A tryptophan on one of the target's helices is the landmark of this site, with a second tryptophan, a methionine and a tyrosine along the same stretch and a loop bearing methionine and proline nearby. The target is an autoinducer binding domain-containing protein from Pseudomonas, and the binder is a 64-residue minibinder with two helices.

Target sequence: MINRTAADWQRLQDLPALLEQLPTLAAELAFPFYSFTYSSQNHQLSAGNLPPQGTQLVQAALDLRPDTRHYSNMPVMWSENAFQSAAGSWATAYALGLRYGWIQPLHDGSGRSSLTLLRPHVRLSITEHYEKAAWVMWLGERLHLAAAREAGLAEREHGPAFNPAQRNRCN

Starting binder: MKTIEELNEQGDRARKKLIRLFYRLYVEGEEKGISKEEEKKLQKEILKTFVEFMEVVEELEKKQ

Backbone model:
Amino acid sequence: MINRTAADWQRLQDLPALLEQLPTLAAELAFPFYSFTYSSQNHQLSAGNLPPQGTQLVQAALDLRPDTRHYSNMPVMWSENAFQSAAGSWATAYALGLRYGWIQPLHDGSGRSSLTLLRPHVRLSITEHYEKAAWVMWLGERLHLAAAREAGLAEREHGPAFNPAQRNRCN
Amino acid sequence: MKTIEELNEQGDRARKKLIRLFYRLYVEGEEKGISKEEEKKLQKEILKTFVEFMEVVEELEKKQ
């Protein structure tokens, strides 16, 4: 099933190392499509292998939940029901092979992220979701924290607007 | 009847607990060893917590 242990994944500390291994984990979980996005006021990144429009479809599913104003950390189960008010978006997702899986969002004071796993075949049963959900939550949190660290480094490089000397201290 | 905010808080507590249990079982357990008895206990707690988590997810879906 999964060839790399969680302990091995724990040793991957920075964002590039985690992102490099993400397609391997997604494939081991039986999801050929994956996407990770992170957004803060000063930093945005996206990584994944979704077909064109895929990132927009993930965001559309997140935006259609009744709690989008408050940015829930609860998963969006990928189905026709997730696109109930946007049937055209579901038809597009289905035609692209983006049919089964879920989105695991996370937001905190640093920013917002989501880790998405999708596949064209085989419904996601409650049993399979149970077996895999904690892995995905844990990995999603690691990716989020790594992305937040990258965003924090970018902020330090710019420094406060009223103190140019701080911006040059790394010389 | 719980509000969307209350459901999100309840679900977020369950999510955080699942992450802690996963770390204890699969990260610390792999590195430091874990008895079969403790492994079974953690697996049962993970299952119970996941059920509670999915109840929140289902309730939020009903409010769509």

All structures and outcomes here are computed rather than measured, so real binding may differ.

At the start, the binder's first helix lies against target Trp135, Met137 and Trp138, with binder Arg15 forming a salt bridge to target Glu141. The second helix covers target Tyr130, Met74 and Pro75. Every edit is in the binder, and each candidate is compared with the current lead.

## Candidate 1

N8Y + F22V is predicted to be very damaging. Binder Asn8 originally hydrogen-bonds to target Asp67 and Ser72, while binder Phe22 rests on target Ala6, Ala134, Trp135 and Trp138. The candidate yields no reliable bound structure, so its contacts cannot be read, and either edit could be responsible. The starting design stays.

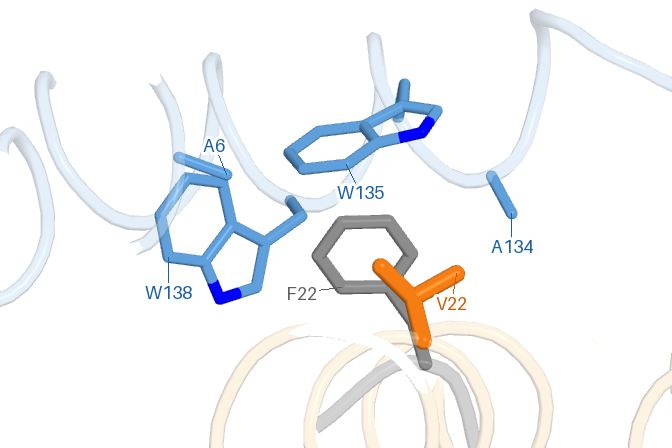
Binder edit F22V beside target Ala6, Ala134, Trp135 and Trp138, with the old side chain gray, the new one orange and target residues blue. The close-ups each come from a single predicted structure, whose polar contacts are dashed; some don't hold up in repeat predictions, and the text doesn't count them.

## Candidate 2

With V27I + I46V, predicted affinity rises. Binder Ile27, in the first helix, keeps target Gln10 and Trp138 but gives up Ala6 and Ala7. In the second helix, the smaller Val46 settles against target Tyr130, which isoleucine only grazed. Binder Asn8 also gains a hydrogen bond to the backbone of target His70. A subtly better fit may explain the gain. Both edits carry forward into the current lead.

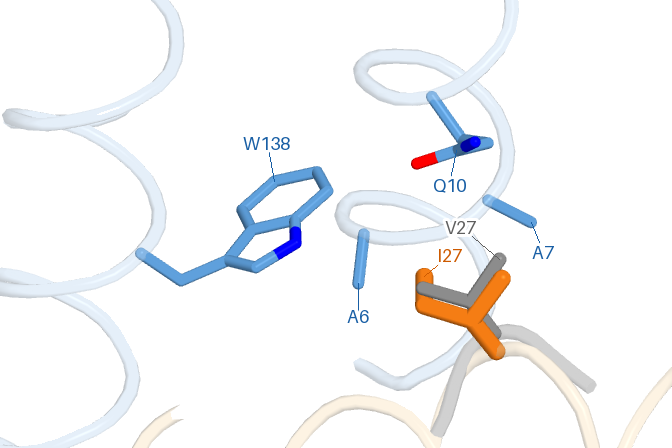
Binder edit V27I with target Ala6, Ala7, Gln10 and Trp138.

## Candidate 3

F22N + V46H + V57Y is predicted to be advantageous. Binder Asn22 keeps target Ala134 and Trp135 but leaves Ala6 and Trp138. Binder Tyr23 now meets target Trp138, binder Ile27 reaches target Trp135, and binder Glu31 hydrogen-bonds to the backbone of target Ala6, perhaps because the smaller residue makes room.

On the second helix, His46 adds a hydrogen bond to target Tyr130 while still lying against it. Binder Tyr57 spreads over target Met74, Pro75 and Met77, where valine reached only the proline. Any of these could contribute, and all three edits join the current lead.

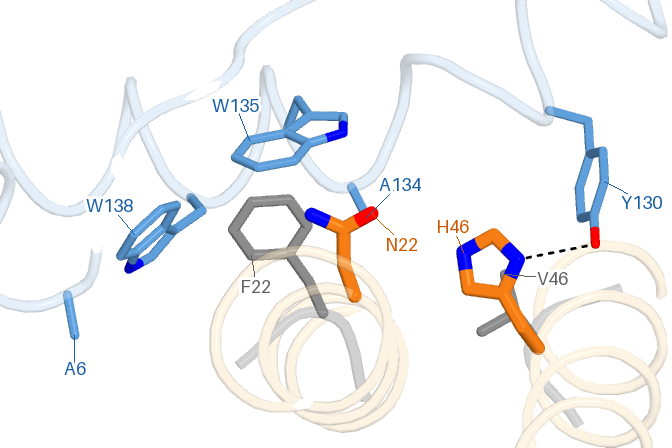
Binder edits F22N and V46H with target Ala6, Tyr130, Ala134, Trp135 and Trp138.

## Candidate 4

Y23E + Q43R is predicted to be tolerated, with no clear gain. Binder Glu23 stays against target Trp138 and adds a hydrogen bond to it, while binder Arg43 only brushes target Tyr130, as glutamine did. Binder His46 and Glu31 lose their hydrogen bonds to the target, which may offset the new one. The current lead is unchanged.

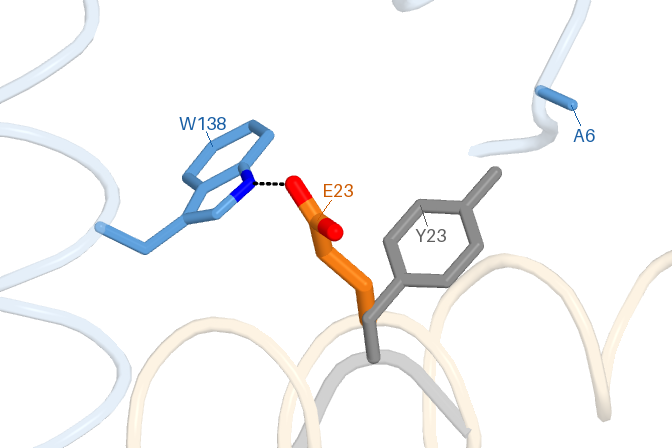
Binder edit Y23E with target Ala6 and Trp138.

## Candidate 5

Predicted affinity falls sharply with Y26I + F53Y + E61D. Binder Ile26 still touches target Trp135, binder Tyr53 retains target Met74, Pro75 and Met137, and the salt bridge from position 61 moves from target Arg69 to Arg65. However, binder Tyr23 and Ile27 come off the target's tryptophans. Placing a hydroxyl in a greasy patch may also be costly, though the edits cannot be separated.

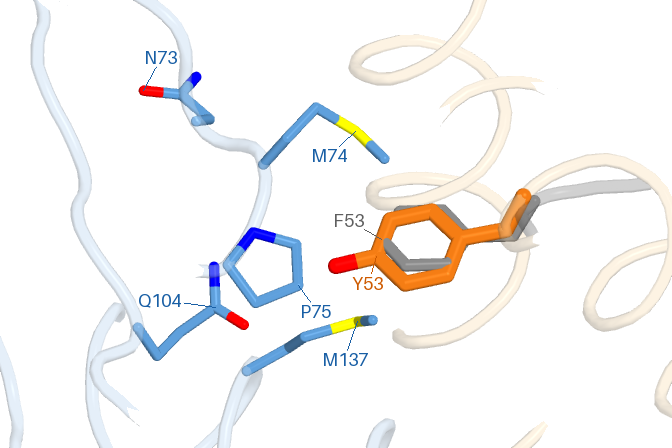
Binder edit F53Y with target Asn73, Met74, Pro75, Gln104 and Met137.

## Candidate 6

K17E + Y26H leaves predicted affinity about level. Binder position 17 makes no lasting contact with the target in either form, which probably explains why reversing its charge matters little. Binder His26 lies against target Trp135 as tyrosine did, so a smaller ring seems sufficient. Neither edit is kept.

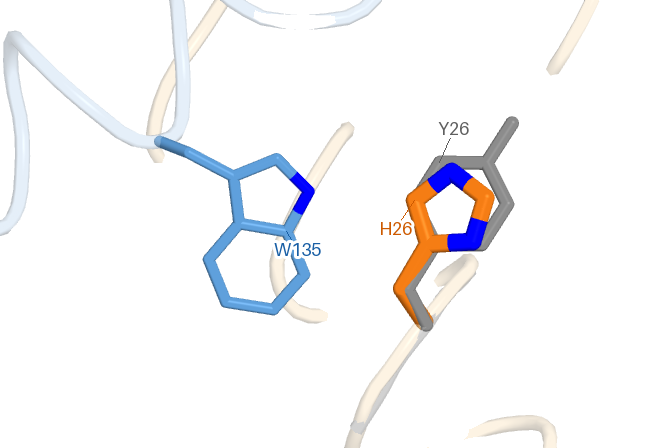
Binder edit Y26H with target Trp135.

## Candidate 7

Y23E + Y26H is predicted to be harmless but no improvement. Binder Glu23 again touches and hydrogen-bonds to target Trp138, and binder His26 holds target Trp135. Binder Glu31 swaps its hydrogen bond to target Ala6 for simple contact. The tryptophans evidently accept polar neighbors here, plausibly because an indole offers both a flat face and an NH donor. The current lead stands.

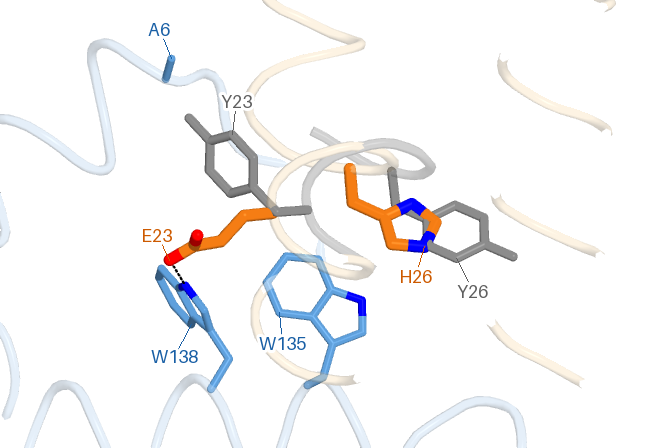
Binder edits Y23E and Y26H with target Ala6, Trp135 and Trp138.

## Candidate 8

For I27V + E30A, predicted affinity hardly moves. Binder Val27 keeps target Ala6, Trp135 and Trp138 and adds Trp9, so either branched side chain appears to fit. Binder Glu30 only skims target Asn3, leaving little for alanine to lose. These edits are not carried forward.

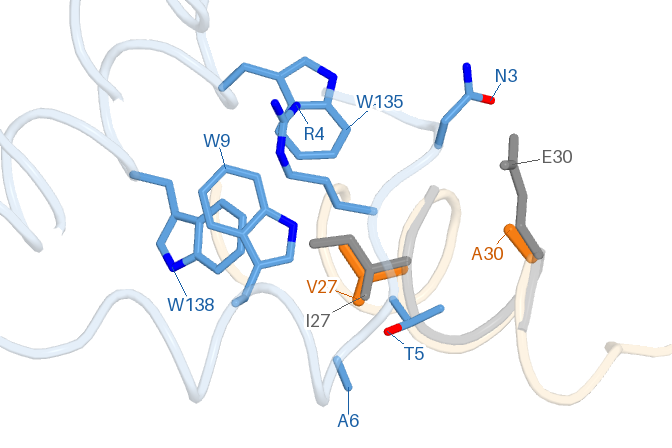
Binder edits I27V and E30A with target Asn3, Arg4, Thr5, Ala6, Trp9, Trp135 and Trp138.

## Candidate 9

Y23R + F50H + L60A is predicted to be severely harmful. In the current lead, binder Tyr23 touches target Trp138, binder Leu60 touches target Arg69, and binder Phe50 sits among target Ile126, His129, Tyr130 and Ala133. No dependable pose emerges for the candidate. A polar histidine may suit that largely nonpolar hollow poorly, but the other edits are also suspects.

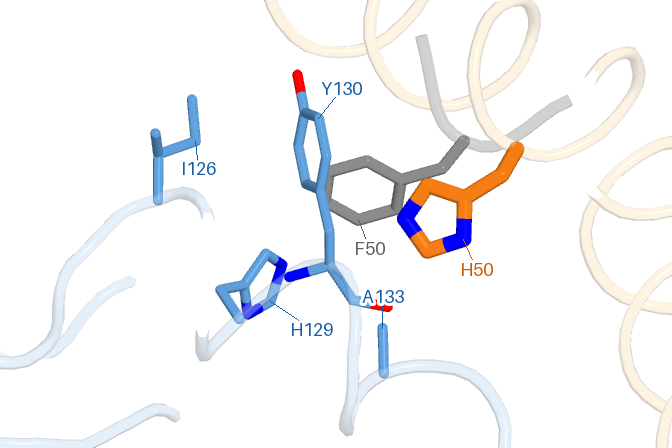
Binder edit F50H with target Ile126, His129, Tyr130 and Ala133.

## Candidate 10

Predicted affinity falls with N22F + F53M + L60F. The restored binder Phe22 regains target Trp138, but binder Tyr23 loses it and binder Ile27 loses target Trp135. Binder Met53 keeps target Met137 while releasing Met74 and Pro75, and binder Phe60 shifts from target Arg69 to Pro66 and Ser72. Crowding at the tryptophans and thinner coverage of the loop are both plausible causes.

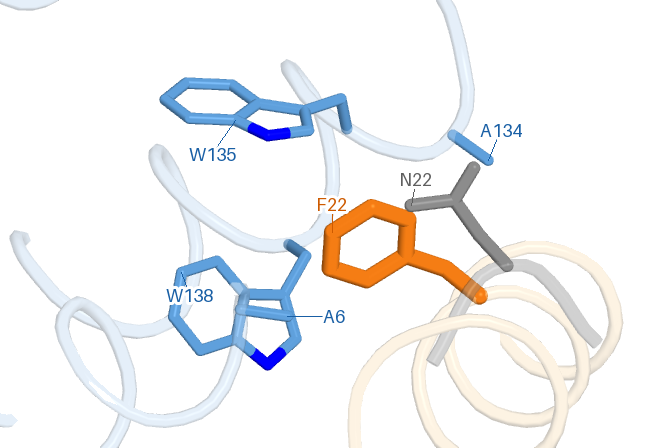
Binder edit N22F with target Ala6, Ala134, Trp135 and Trp138.

## Candidate 11

F50V + F53L is predicted to be strongly damaging. Of their former target partners, binder Val50 keeps only Tyr130 and binder Leu53 only Met137. The binder shifts, and its first helix loses contacts with target Trp135, Met137 and Trp138. These smaller side chains remain hydrophobic, which suggests that size and shape matter at one or both positions.

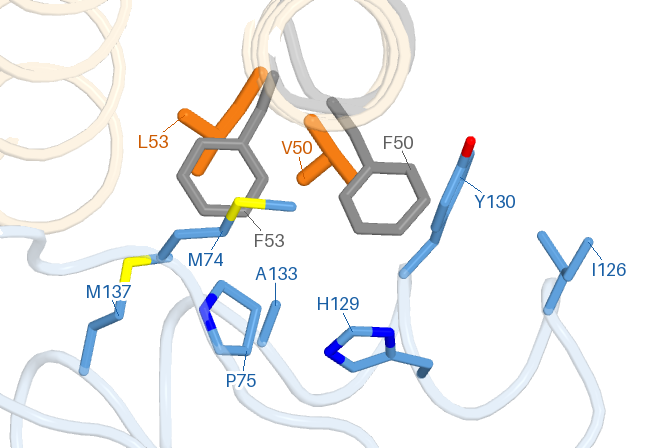
Binder edits F50V and F53L with target Met74, Pro75, Ile126, His129, Tyr130, Ala133 and Met137.

## Candidate 12

With F53L + Y57Q, predicted affinity drops. Binder Leu53 holds target Met74 and Met137 but loses Pro75. Binder Gln57 touches target Met74 and hydrogen-bonds to the backbone of Pro75, yet no longer reaches Met77. The new bond apparently cannot make up for lost ring contact with this nonpolar loop, and binder Asn8 also loses its bond to target Ser72.

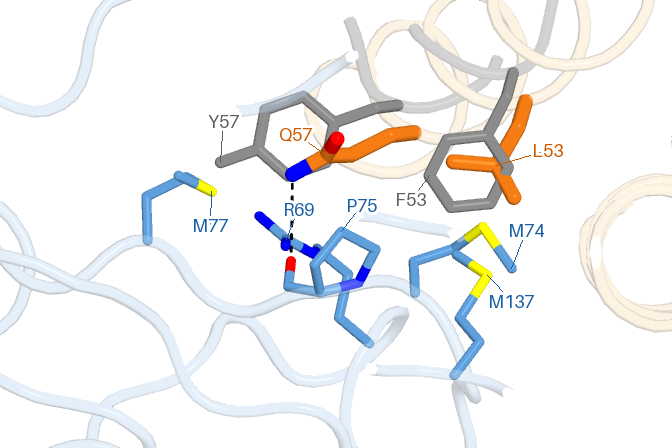
Binder edits Y57Q and F53L with target Arg69, Met74, Pro75, Met77 and Met137.

## Candidate 13

Y26F + I27E + H46N is predicted to be highly harmful. Binder Phe26 keeps target Trp135, but binder Glu27 abandons target Ala6 and both tryptophans for Ala7. Binder Asn46 preserves the hydrogen bond to target Tyr130 without the ring's close packing. A charge in place of the nonpolar Ile27 is a likely culprit, though it is not tested alone.

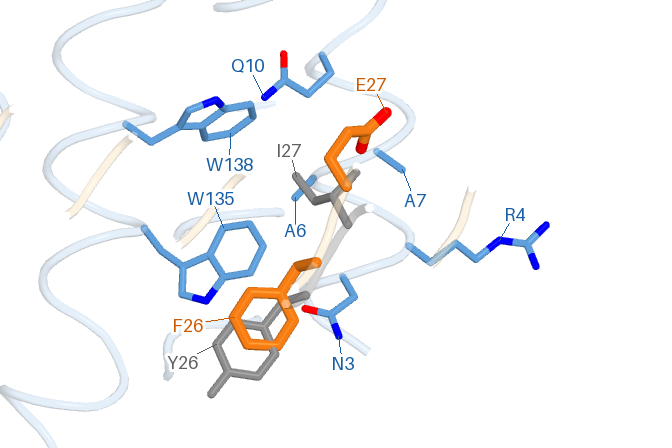
Binder edits I27E and Y26F with target Asn3, Arg4, Ala6, Ala7, Gln10, Trp135 and Trp138.

## Candidate 14

N22V + F53D sends predicted affinity steeply down. Binder Val22 keeps target Ala134 and Trp135 and adds Trp138. Binder Asp53, however, makes no stable contact where phenylalanine bridged target Met74, Pro75 and Met137. The pose moves, and binder Ile27 slips off target Ala6 and Trp135. A short, charged side chain is probably a poor match for the methionine patch.

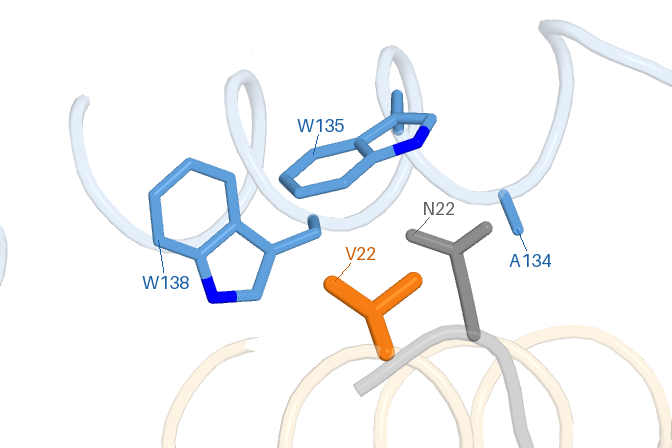
Binder edit N22V with target Ala134, Trp135 and Trp138.

## Candidate 15

N8A + R15N + M54E is predicted to be very damaging. Binder Ala8 touches target Ser72 but cannot keep the side-chain hydrogen bond. Binder Asn15 stays on target Met137 and bonds to the backbone of Asn73, but the salt bridge to target Glu141 is gone. Binder position 54 moves from target His129 to Ile126, putting a charge beside a hydrocarbon. Each change could carry a cost.

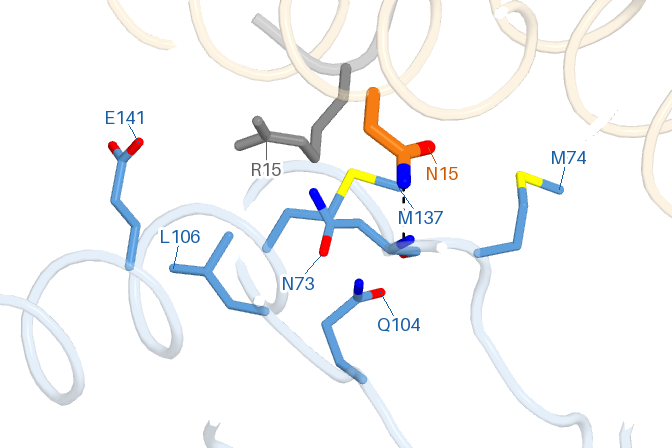
Binder edit R15N with target Asn73, Met74, Gln104, Leu106, Met137 and Glu141.

## Candidate 16

A large fall in predicted affinity follows I4N + Y26M + F50L. Binder Asn4 loses the contact with target Thr68, while binder Met26 keeps target Trp135 and adds Trp138. Binder Leu50 retains only target Tyr130, and its neighbors His46 and Leu47 both lose that tyrosine. The phenyl ring may therefore help seat this whole stretch of the second helix.

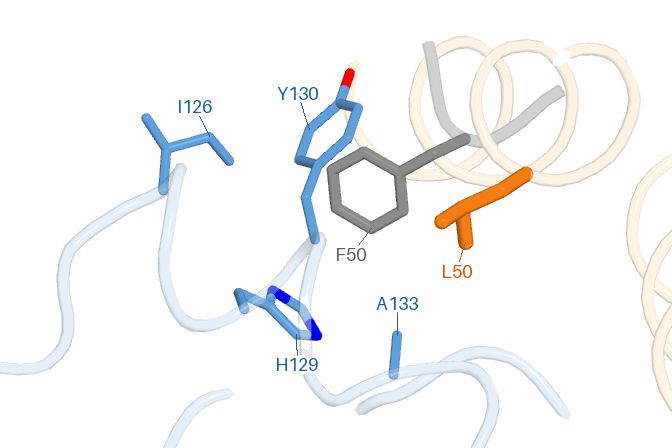
Binder edit F50L with target Ile126, His129, Tyr130 and Ala133.

## Candidate 17

N22F + I27V + Y57F is predicted to be harmful. Binder Phe57 covers the same target loop residues as tyrosine. Binder Phe22 takes up target Ala6 and Trp138, while binder Val27 trades target Trp135 for Gln10, Tyr23 loses target Trp138, and Glu31 loses its backbone hydrogen bond. Since I27V appears harmless in candidate 8 and this pattern echoes candidate 10, bulk at position 22 is a reasonable suspect.

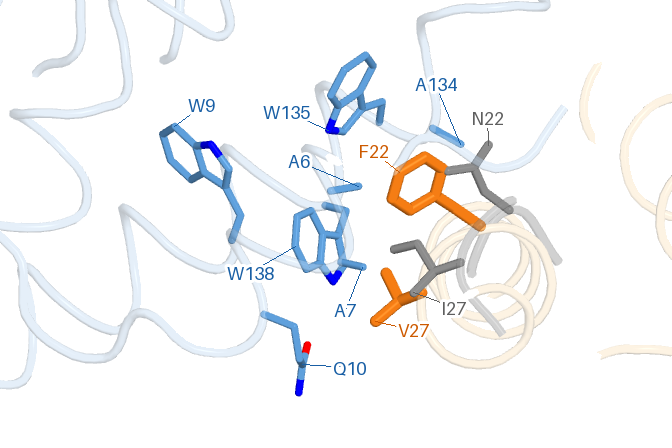
Binder edits I27V and N22F with target Ala6, Ala7, Trp9, Gln10, Ala134, Trp135 and Trp138.

## Candidate 18

Predicted affinity plunges with R15K + H46A + F53L. The edits replace the binder residues that pair with target Glu141, hydrogen-bond to target Tyr130 and span target Met74, Pro75 and Met137. The model finds no convincing bound arrangement, so whether lysine could keep the salt bridge remains unknown.

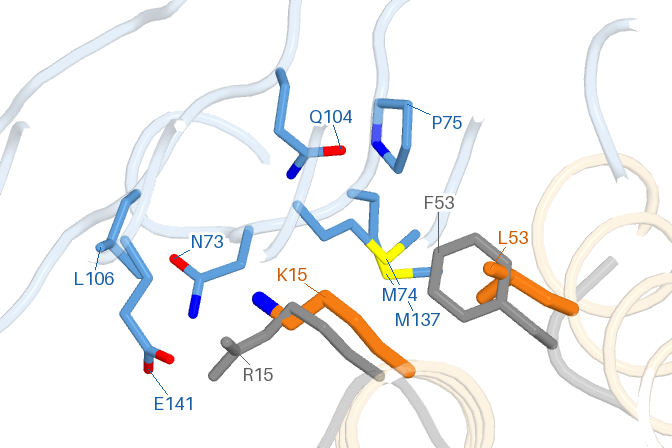
Binder edits R15K and F53L with target Asn73, Met74, Pro75, Gln104, Leu106, Met137 and Glu141.

## What this target wants

The best design is candidate 3, which differs from the start by F22N + V27I + I46H + V57Y. It is predicted to bind far better, with a confidently modelled interface.

Final binder: MKTIEELNEQGDRARKKLIRLNYRLYIEGEEKGISKEEEKKLQKEHLKTFVEFMEVYEELEKKQ

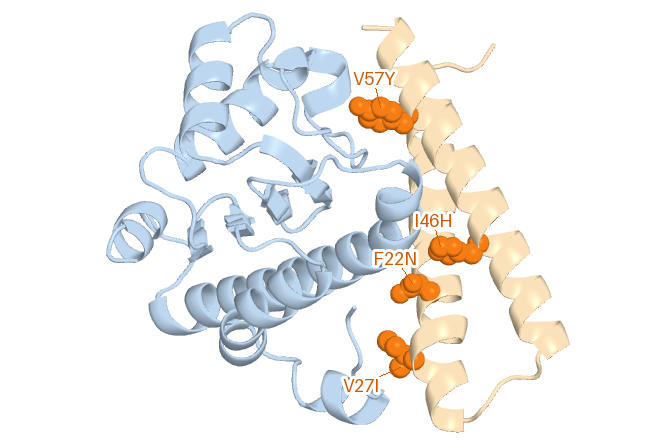
The final complex, with the target pale blue, the binder pale orange and the side chains that differ from the start as orange spheres.

Because the edits come in groups, preferences at single positions are inferences. On the binder's second helix, the predictions favor phenylalanine at 50 for the hollow beside target Tyr130, and phenylalanine at 53 between target Met137 and the Met74 loop. Every candidate replacing either one fares worse. They also favor a ring at 57, best seen with tyrosine, and histidine at 46, which offers target Tyr130 both packing and a hydrogen bond.

On the first helix, the predictions favor small, polar Asn22 and a branched nonpolar residue at 27 beside the target's tryptophans. They support keeping Arg15 opposite target Glu141 and Asn8 opposite target Ser72. There is more freedom at binder positions 17, 30 and 43, and Glu23 and His26 are tolerated.

The changes to avoid, on these predictions, are smaller or more polar side chains at binder positions 50 and 53, a negative charge at 27, and a return to bulk at 22.